# Tuning a minibinder against a phage head-tail adapter

The target is a phage head-tail adapter protein from Bacillaceae, or possibly one domain of it. The site is a patch of strands bordered by loops and a stretch of helix. Each effect below comes from comparing computed models, so neither structures nor outcomes are measured.

Target sequence: MWKNEYKPPRLKSSDLRIPVTFYEYEEKQGPLPGQKEKKILFECLAKIDGIWLKDMERAKQNGTLSEVTVIIRDPIGSYVPTNKHYIEINDDLYPDHYNIKHVQPDVQDRSFINIIGKLAS

Starting binder, 89 residues: SSPEDIARFILDNGKQANLSMRILQDINRRSGETIVKVFEGFVKLAKERGLRRLENIFSVVLRMAKRGDPLEHALEGVVALIYDDALNQ

The predicted pose of the binder on its target:
Amino acid sequence: MWKNEYKPPRLKSSDLRIPVTFYEYEEKQGPLPGQKEKKILFECLAKIDGIWLKDMERAKQNGTLSEVTVIIRDPIGSYVPTNKHYIEINDDLYPDHYNIKHVQPDVQDRSFINIIGKLAS
Amino acid sequence: SSPEDIARFILDNGKQANLSMRILQDINRRSGETIVKVFEGFVKLAKERGLRRLENIFSVVLRMAKRGDPLEHALEGVVALIYDDALNQ
């Protein structure tokens, strides 16, 4: 099965090379309401599907927020991504922060998850 | 050999990806303390050599190691990055 047959490229763990940080904001206990504190939830290596760079001009014209796909190994019990969480990508190409829109298993290998992030305002 | 010496060996022999992977996997399986010290060595060496991208990546994996996260998949990424860096020299 892994022999000399040509097959489309498959996602491998060695393709996950960009450091990412998942975080949330917590309510701060204190006299000023609405204060929040950044809490680091998880860090790992990821692959970023940067297709939105191709679509950036269209997104600006249509008022659509920029989106990225962040691909990681399923953390299984170490971290559960939710739509309240944010992503910081440690790569100059992606200086913005993203809010998780939703998470889905990778169609080719369910041990990977695809995290759809939208640009955080 | 000290953990720093292991890190130096792997960085200096970056084209030997299979050997590097076997070394790191064995250490990770046997001792969480040792794999942390190896990655401290990687960070130190990358910083000394001005390898900013590798330093950042090693630092993230070091924090994963200190946190007790499973590293087997992160090690694959680390070895691939060291290999690519070695090819570009």
């Amino acid at each position: 099965m892994w022999k000399n047959e040509y097959k489309p490229p498959r996602l491998k763990s060695s393709d996950l090379r960009i450091p990412v940080t998942f975080y949330e904001y917590e309510e701060k206990q204190g006299p000023l309401p609405g204060q929040k504190e950044k809490k680091i939830l998880f860090e790992c290596l990821a692959k970023i599907d940067g297709i939105w760079l191709k679509d950036m001009e269209r997104a600006k014209q249509n008022g659509t927020l920029s989106e990225v796909t962040v691909i990681i190994r399923d953390p299984i019990g170490s971290y559960v991504p939710t739509n309240k969480h944010y992503i910081e990508i440690n790569d100059d190409l992606y200086p913005d922060h993203y809010n998780i829109k939703h998470v889905q298993p990778d169609v080719q290998d369910r041990s990977f998850i695809n995290i759809i992030g939208k640009l955080a305002s | 050999s000290s953990p720093e010496d292991i890190a130096r060996f792997i960085l200096d022999n970056g084209k030997q990806a299979n050997l590097s992977m076997r070394i790191l996997q064995d250490i990770n399986r046997r001792s969480g303390e040792t794999i942390v010290k190896v990655f401290e060595g990687f960070v130190k060496l990358a910083k000394e050599r001005g390898l900013r991208r590798l330093e950042n990546i090693f630092s993230v994996v070091l924090r994963m190691a200190k946190r007790g996260d499973p590293l087997e998949h992160a090690l694959e990424g680390v070895v691939a990055l060291i290999y690519d860096d070695a090819l570009n020299q």

The target's strands contribute Arg17, Pro19, Phe42 to Leu45, and Arg73, with helical Ser13 and Ser14 and loop residues Leu16 and Asn90 to Asp92 nearby. The binder meets them with helices 4 and 5. Every variant is made from, and compared with, the best design so far, called the template.

## 1. I57M and M64K

On binder helix 4, Ile57 packs against the target's Pro19 and Leu45, and Met64 against its Glu43 and Cys44. With both substitutions, recognition is predicted to deteriorate. The variant has no reliable placement on the target. Lysine may put charge where nonpolar packing is needed, but the two effects cannot be separated.

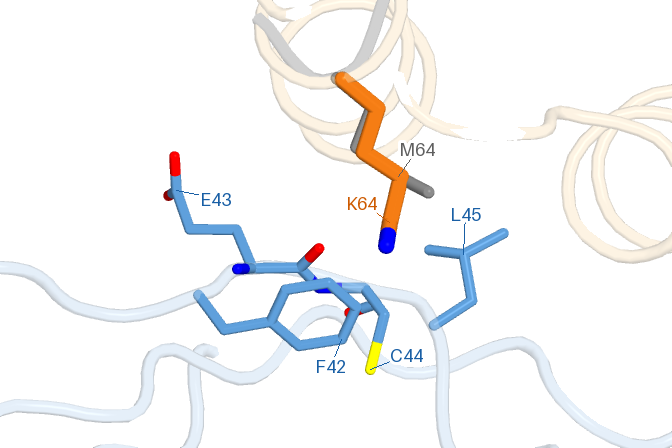
M64K, laid onto the template's pose near target Glu43 and Cys44, with the old side chain gray, the new one orange and target residues blue. In every panel, a dashed line is a polar contact in that particular model; the text goes by what most predictions agree on, which may be fewer bonds.

## 2. R67Q

The binder's Arg67, on helix 4, forms a salt bridge with target Glu43 and hydrogen-bonds to its backbone. The predicted effect of glutamine is unfavorable, and the docking becomes uncertain. Shorter and neutral, glutamine cannot make the ion pair, which probably helps anchor this helix.

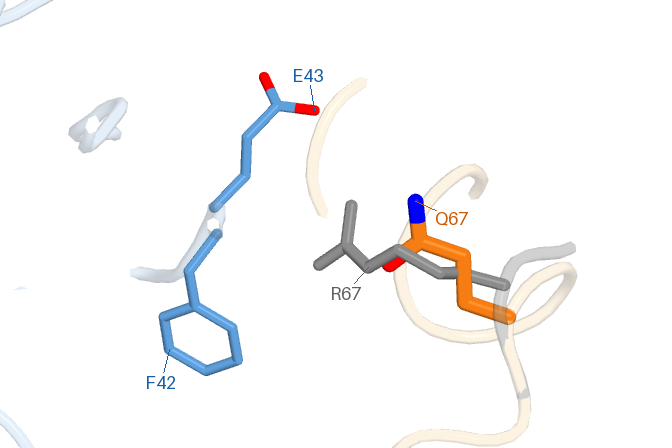
R67Q beside target Phe42 and Glu43.

## 3. D69A

Asp69, in the binder loop between helices 4 and 5, grazes the target's Phe42 and Glu43. The computed verdict on alanine is neutral, and the template stays. Ala69 makes no consistent target contact, so the aspartate seems to contribute little on balance.

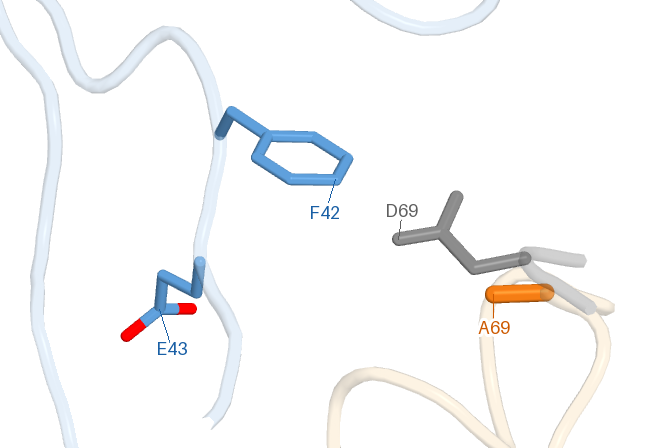
D69A near target Phe42 and Glu43.

## 4. R63F

Arg63, also on binder helix 4, makes another salt bridge to target Glu43. Should it become phenylalanine, binding is expected to weaken. No dependable pose emerges, plausibly because an aromatic ring is a poor partner for a carboxylate.

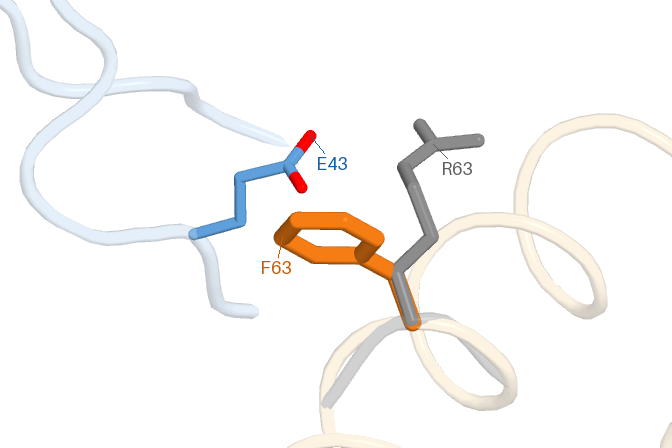
R63F, laid onto the template's pose, with target Glu43.

## 5. M64L

Here the binder's Met64, lying against target Glu43 and Cys44, changes alone. The predicted call on leucine is unfavorable, and the binding mode is unresolved. Leucine is also hydrophobic, so methionine's unbranched, flexible reach may be what matters.

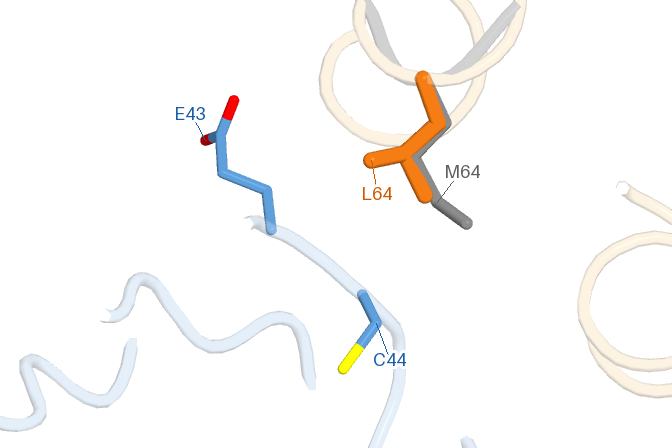
M64L, laid onto the template's pose, by target Glu43 and Cys44.

## 6. N56R and H73S

Asn56 on binder helix 4 only brushes target Asn90, while His73 on helix 5 packs against and hydrogen-bonds to the target's Ser13 and Arg73. The pair is a predicted gain and becomes the template. Arg56 reaches target Asp92 to form a salt bridge, whereas Ser73 keeps only glancing contact. The new ion pair is a plausible cause, though neither substitution is tested alone.

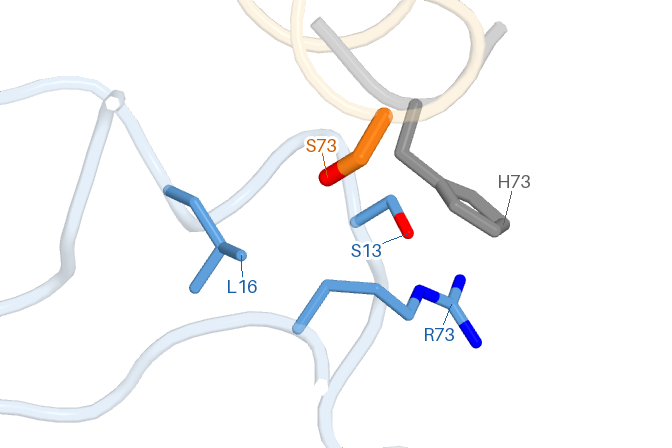
H73S with target Ser13, Leu16 and Arg73.

## 7. R56G and M64Q

The binder's Arg56 pairs with target Asp92, and its Met64 rests on target Glu43 and Cys44. With glycine and glutamine in their places, recognition is predicted to deteriorate sharply, and the complex is poorly defined. Glycine forfeits the salt bridge and tends to loosen helices, while glutamine makes a packing position polar. Either or both could be responsible.

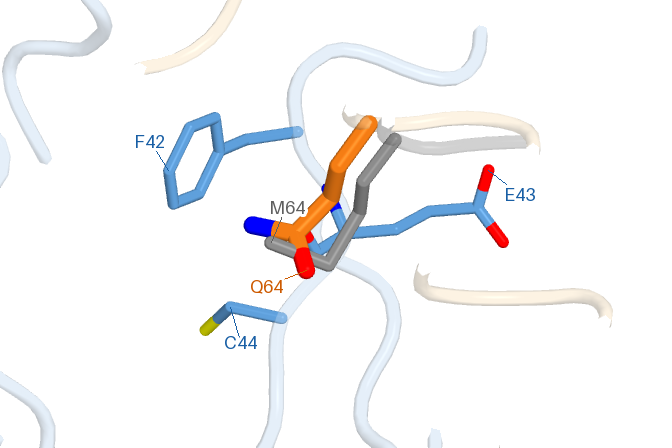
M64Q near target Phe42, Glu43 and Cys44.

## 8. G77A

Gly77 on binder helix 5 lightly touches the target's Ser13, Ser14 and Leu16. Alanine is evaluated as unfavorable for modelled binding, with no trustworthy pose. Although alanine usually suits a helix, there may be no room here for its methyl group.

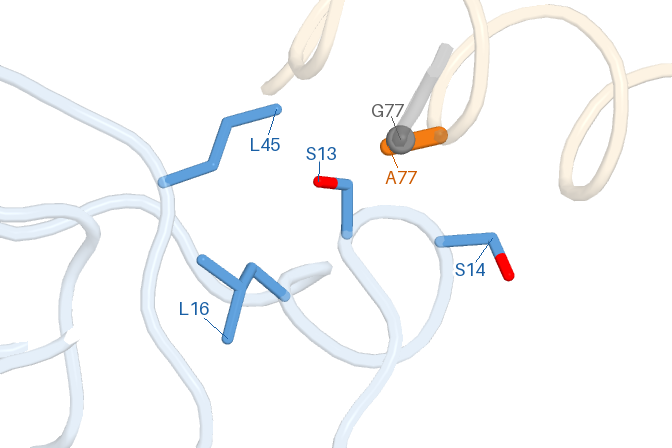
G77A facing target Ser13, Ser14, Leu16 and Leu45.

## 9. I82L

Ile82 on binder helix 5 has no persistent contact with the target. The computed verdict on leucine is a large gain, and it is carried forward. Leu82 makes no steady contact either, and neighboring Leu81 loses its packing on target Arg17, so the contacts do not explain the result. Leucine's higher helix propensity, or altered packing within the binder, might.

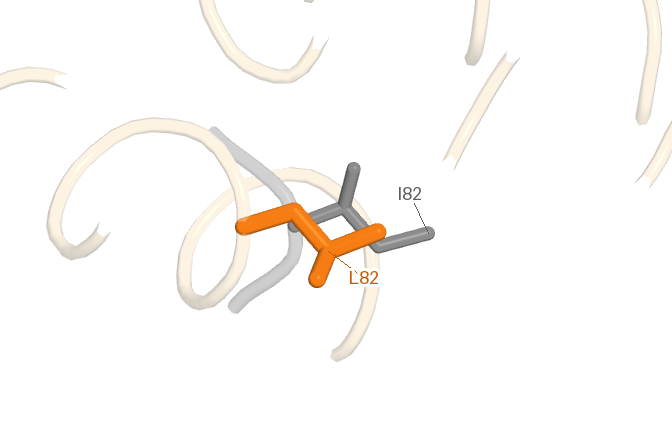
I82L, with no target residue close enough to draw.

## 10. G77A

In the Leu82 template, the binder's Gly77 skims target Ser13, Ser14, Leu16 and Arg17. Should it become alanine, predicted binding falls steeply. Ala77 grazes target Leu45 in place of Arg17. Binder Leu81 regains its packing on Arg17, but Val61 loses target Leu45 and Ser73 loses a hydrogen bond to target Ser13. Both alanine variants fit the idea that glycine lets the helix sit close.

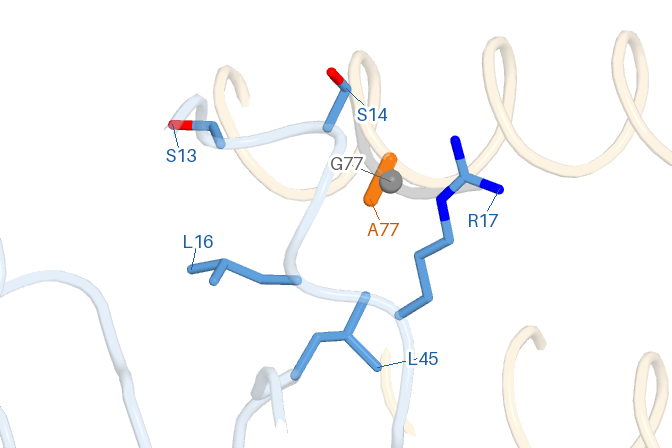
G77A among target Ser13, Ser14, Leu16, Arg17 and Leu45.

## 11. V60L

Val60 on binder helix 4 packs against the target's Pro19, Glu43 and Cys44. The predicted call on leucine is unfavorable. Leu60 adds target Leu45, but binder Val61 loses that residue, Met64 loses target Cys44, and Arg67 loses its hydrogen bond to the target's Glu43 backbone. The larger side chain appears to lever its neighbors away.

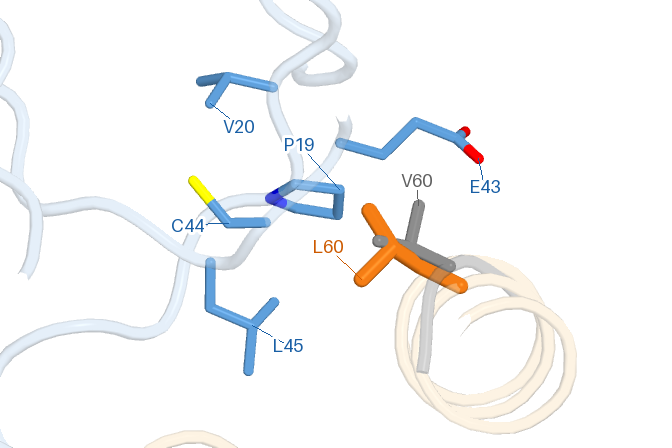
V60L against target Pro19, Val20, Glu43, Cys44 and Leu45.

## 12. R63Y and L81M

The binder's Arg63 packs on and ion-pairs with target Glu43, while Leu81 on helix 5 just reaches target Arg17. Together the substitutions give a large computed loss and no settled pose. Tyrosine, like phenylalanine, lacks the charge for Glu43, but the methionine may share the blame.

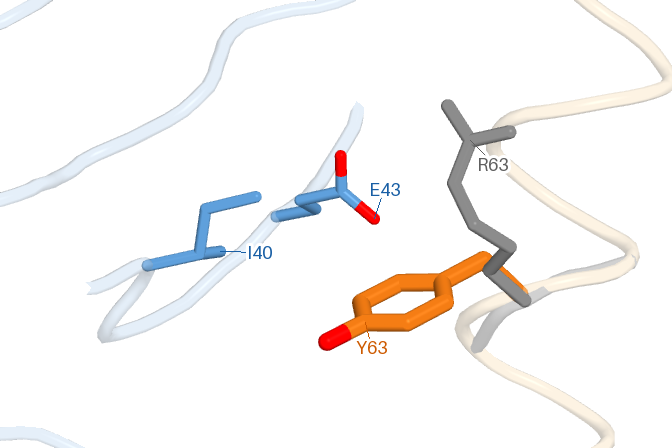
R63Y, laid onto the template's pose, near target Ile40 and Glu43.

## 13. L81M

Now the binder's Leu81, in light contact with target Arg17, changes by itself. Recognition is expected to deteriorate, though less than with the pair. Met81 touches Arg17 just as lightly, so the contacts offer no explanation. The greater loss with the pair suggests that R63Y carries its own cost.

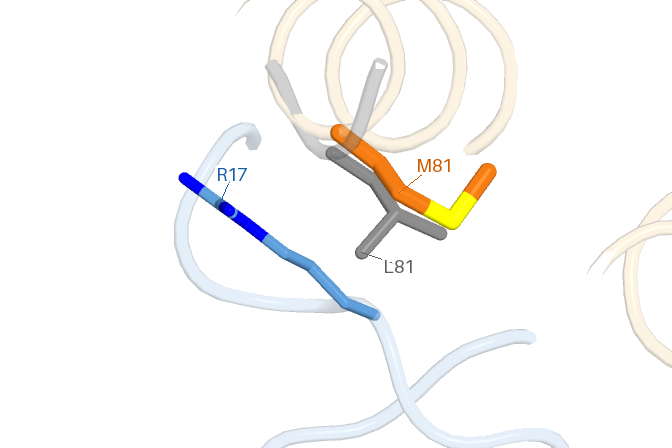
L81M beside target Arg17.

## 14. D69N

The binder's loop residue Asp69 still only grazes target Phe42 and Glu43. The predicted effect of asparagine is favorable, and this becomes the template. Asn69 packs on Phe42, and binder Ala74 and Leu81 pack on target Leu45 and Arg17, respectively. Hydrogen bonds are lost from binder Arg67 to the target's Glu43 backbone and from binder Ser73 to target Arg73. Removing charge near Glu43 may help, but alanine did that without benefit in an earlier template, so the amide's size or polarity may also count.

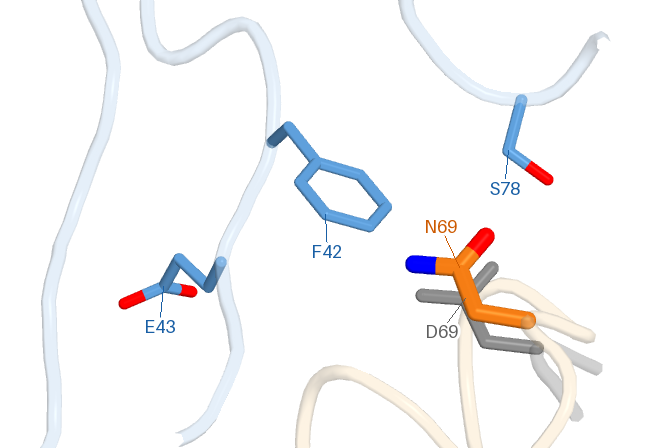
D69N with target Phe42, Glu43 and Ser78.

## 15. L51N and S73H

Leu51, in a binder loop, has no steady target contact, and binder Ser73 packs on target Arg73. The computed verdict is a gain, and both substitutions are kept. Asn51 makes no steady contact, while the restored His73 again packs on and hydrogen-bonds to the target's Ser13 and Arg73. Binder Asn69 and Ala74 lose their new packing. Histidine's reach may help, but position 73 has now changed in both directions within improving pairs, so its contribution is unresolved.

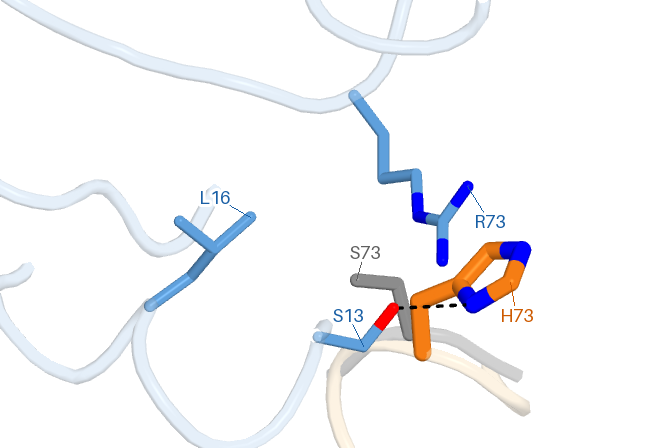
S73H with target Ser13, Leu16 and Arg73.

## 16. V60L

In this template, the binder's Val60 still rests on target Pro19, Glu43 and Cys44. Should it become leucine, binding is predicted to weaken greatly. Leu60 again takes up target Leu45 while binder Val61 loses it, and Met64 loses target Cys44. The repeat supports crowding as the cause.

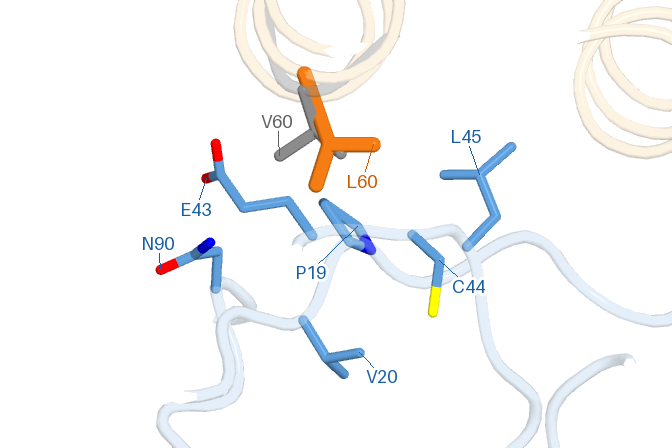
V60L amid target Pro19, Val20, Glu43, Cys44, Leu45 and Asn90.

## The best design

Variant 15 is the best overall, carrying L51N, N56R, D69N and I82L, with His73 as at the start. It is predicted to bind far better than the starting design, and its interface is confidently modelled.

Final sequence: SSPEDIARFILDNGKQANLSMRILQDINRRSGETIVKVFEGFVKLAKERGNRRLERIFSVVLRMAKRGNPLEHALEGVVALLYDDALNQ

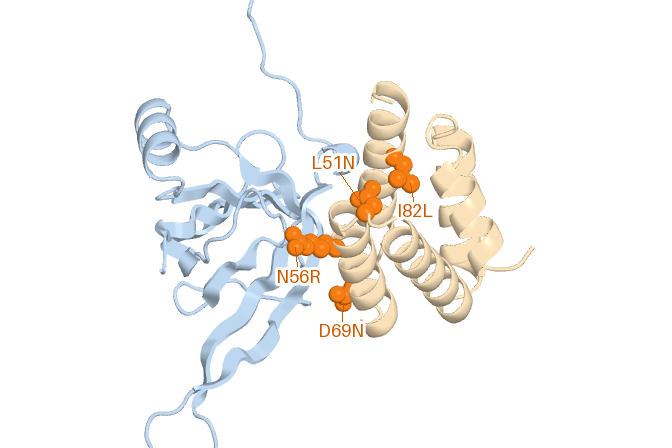
The final complex, with the target pale blue, the binder pale orange and side chains that differ from the start as orange spheres.

## What this target wants

The predictions favor a close-fitting nonpolar center edged with salt bridges. On binder helix 4, Ile57, Val60, Val61 and Met64 cover the target's Pro19 and Glu43 to Leu45, with compact valine preferred at 60 and methionine at 64. Arg63 and Arg67 supply positive charge for target Glu43, and Arg56 does so for target Asp92.

On helix 5, binder His73 and Glu76 meet target Ser13, with the histidine also engaging target Arg73. Binder Ala80 rests on target Ser14, while Leu81 and Asp84 offer packing and negative charge to target Arg17. Glycine is favored at binder position 77, asparagine at 69 and leucine at 82, the last without any steady target contact.

The models argue against adding bulk at binder positions 60 or 77, neutralizing either arginine facing target Glu43, and exchanging Met64 for leucine or Leu81 for methionine. An added contact is a poor bargain when it displaces those around it.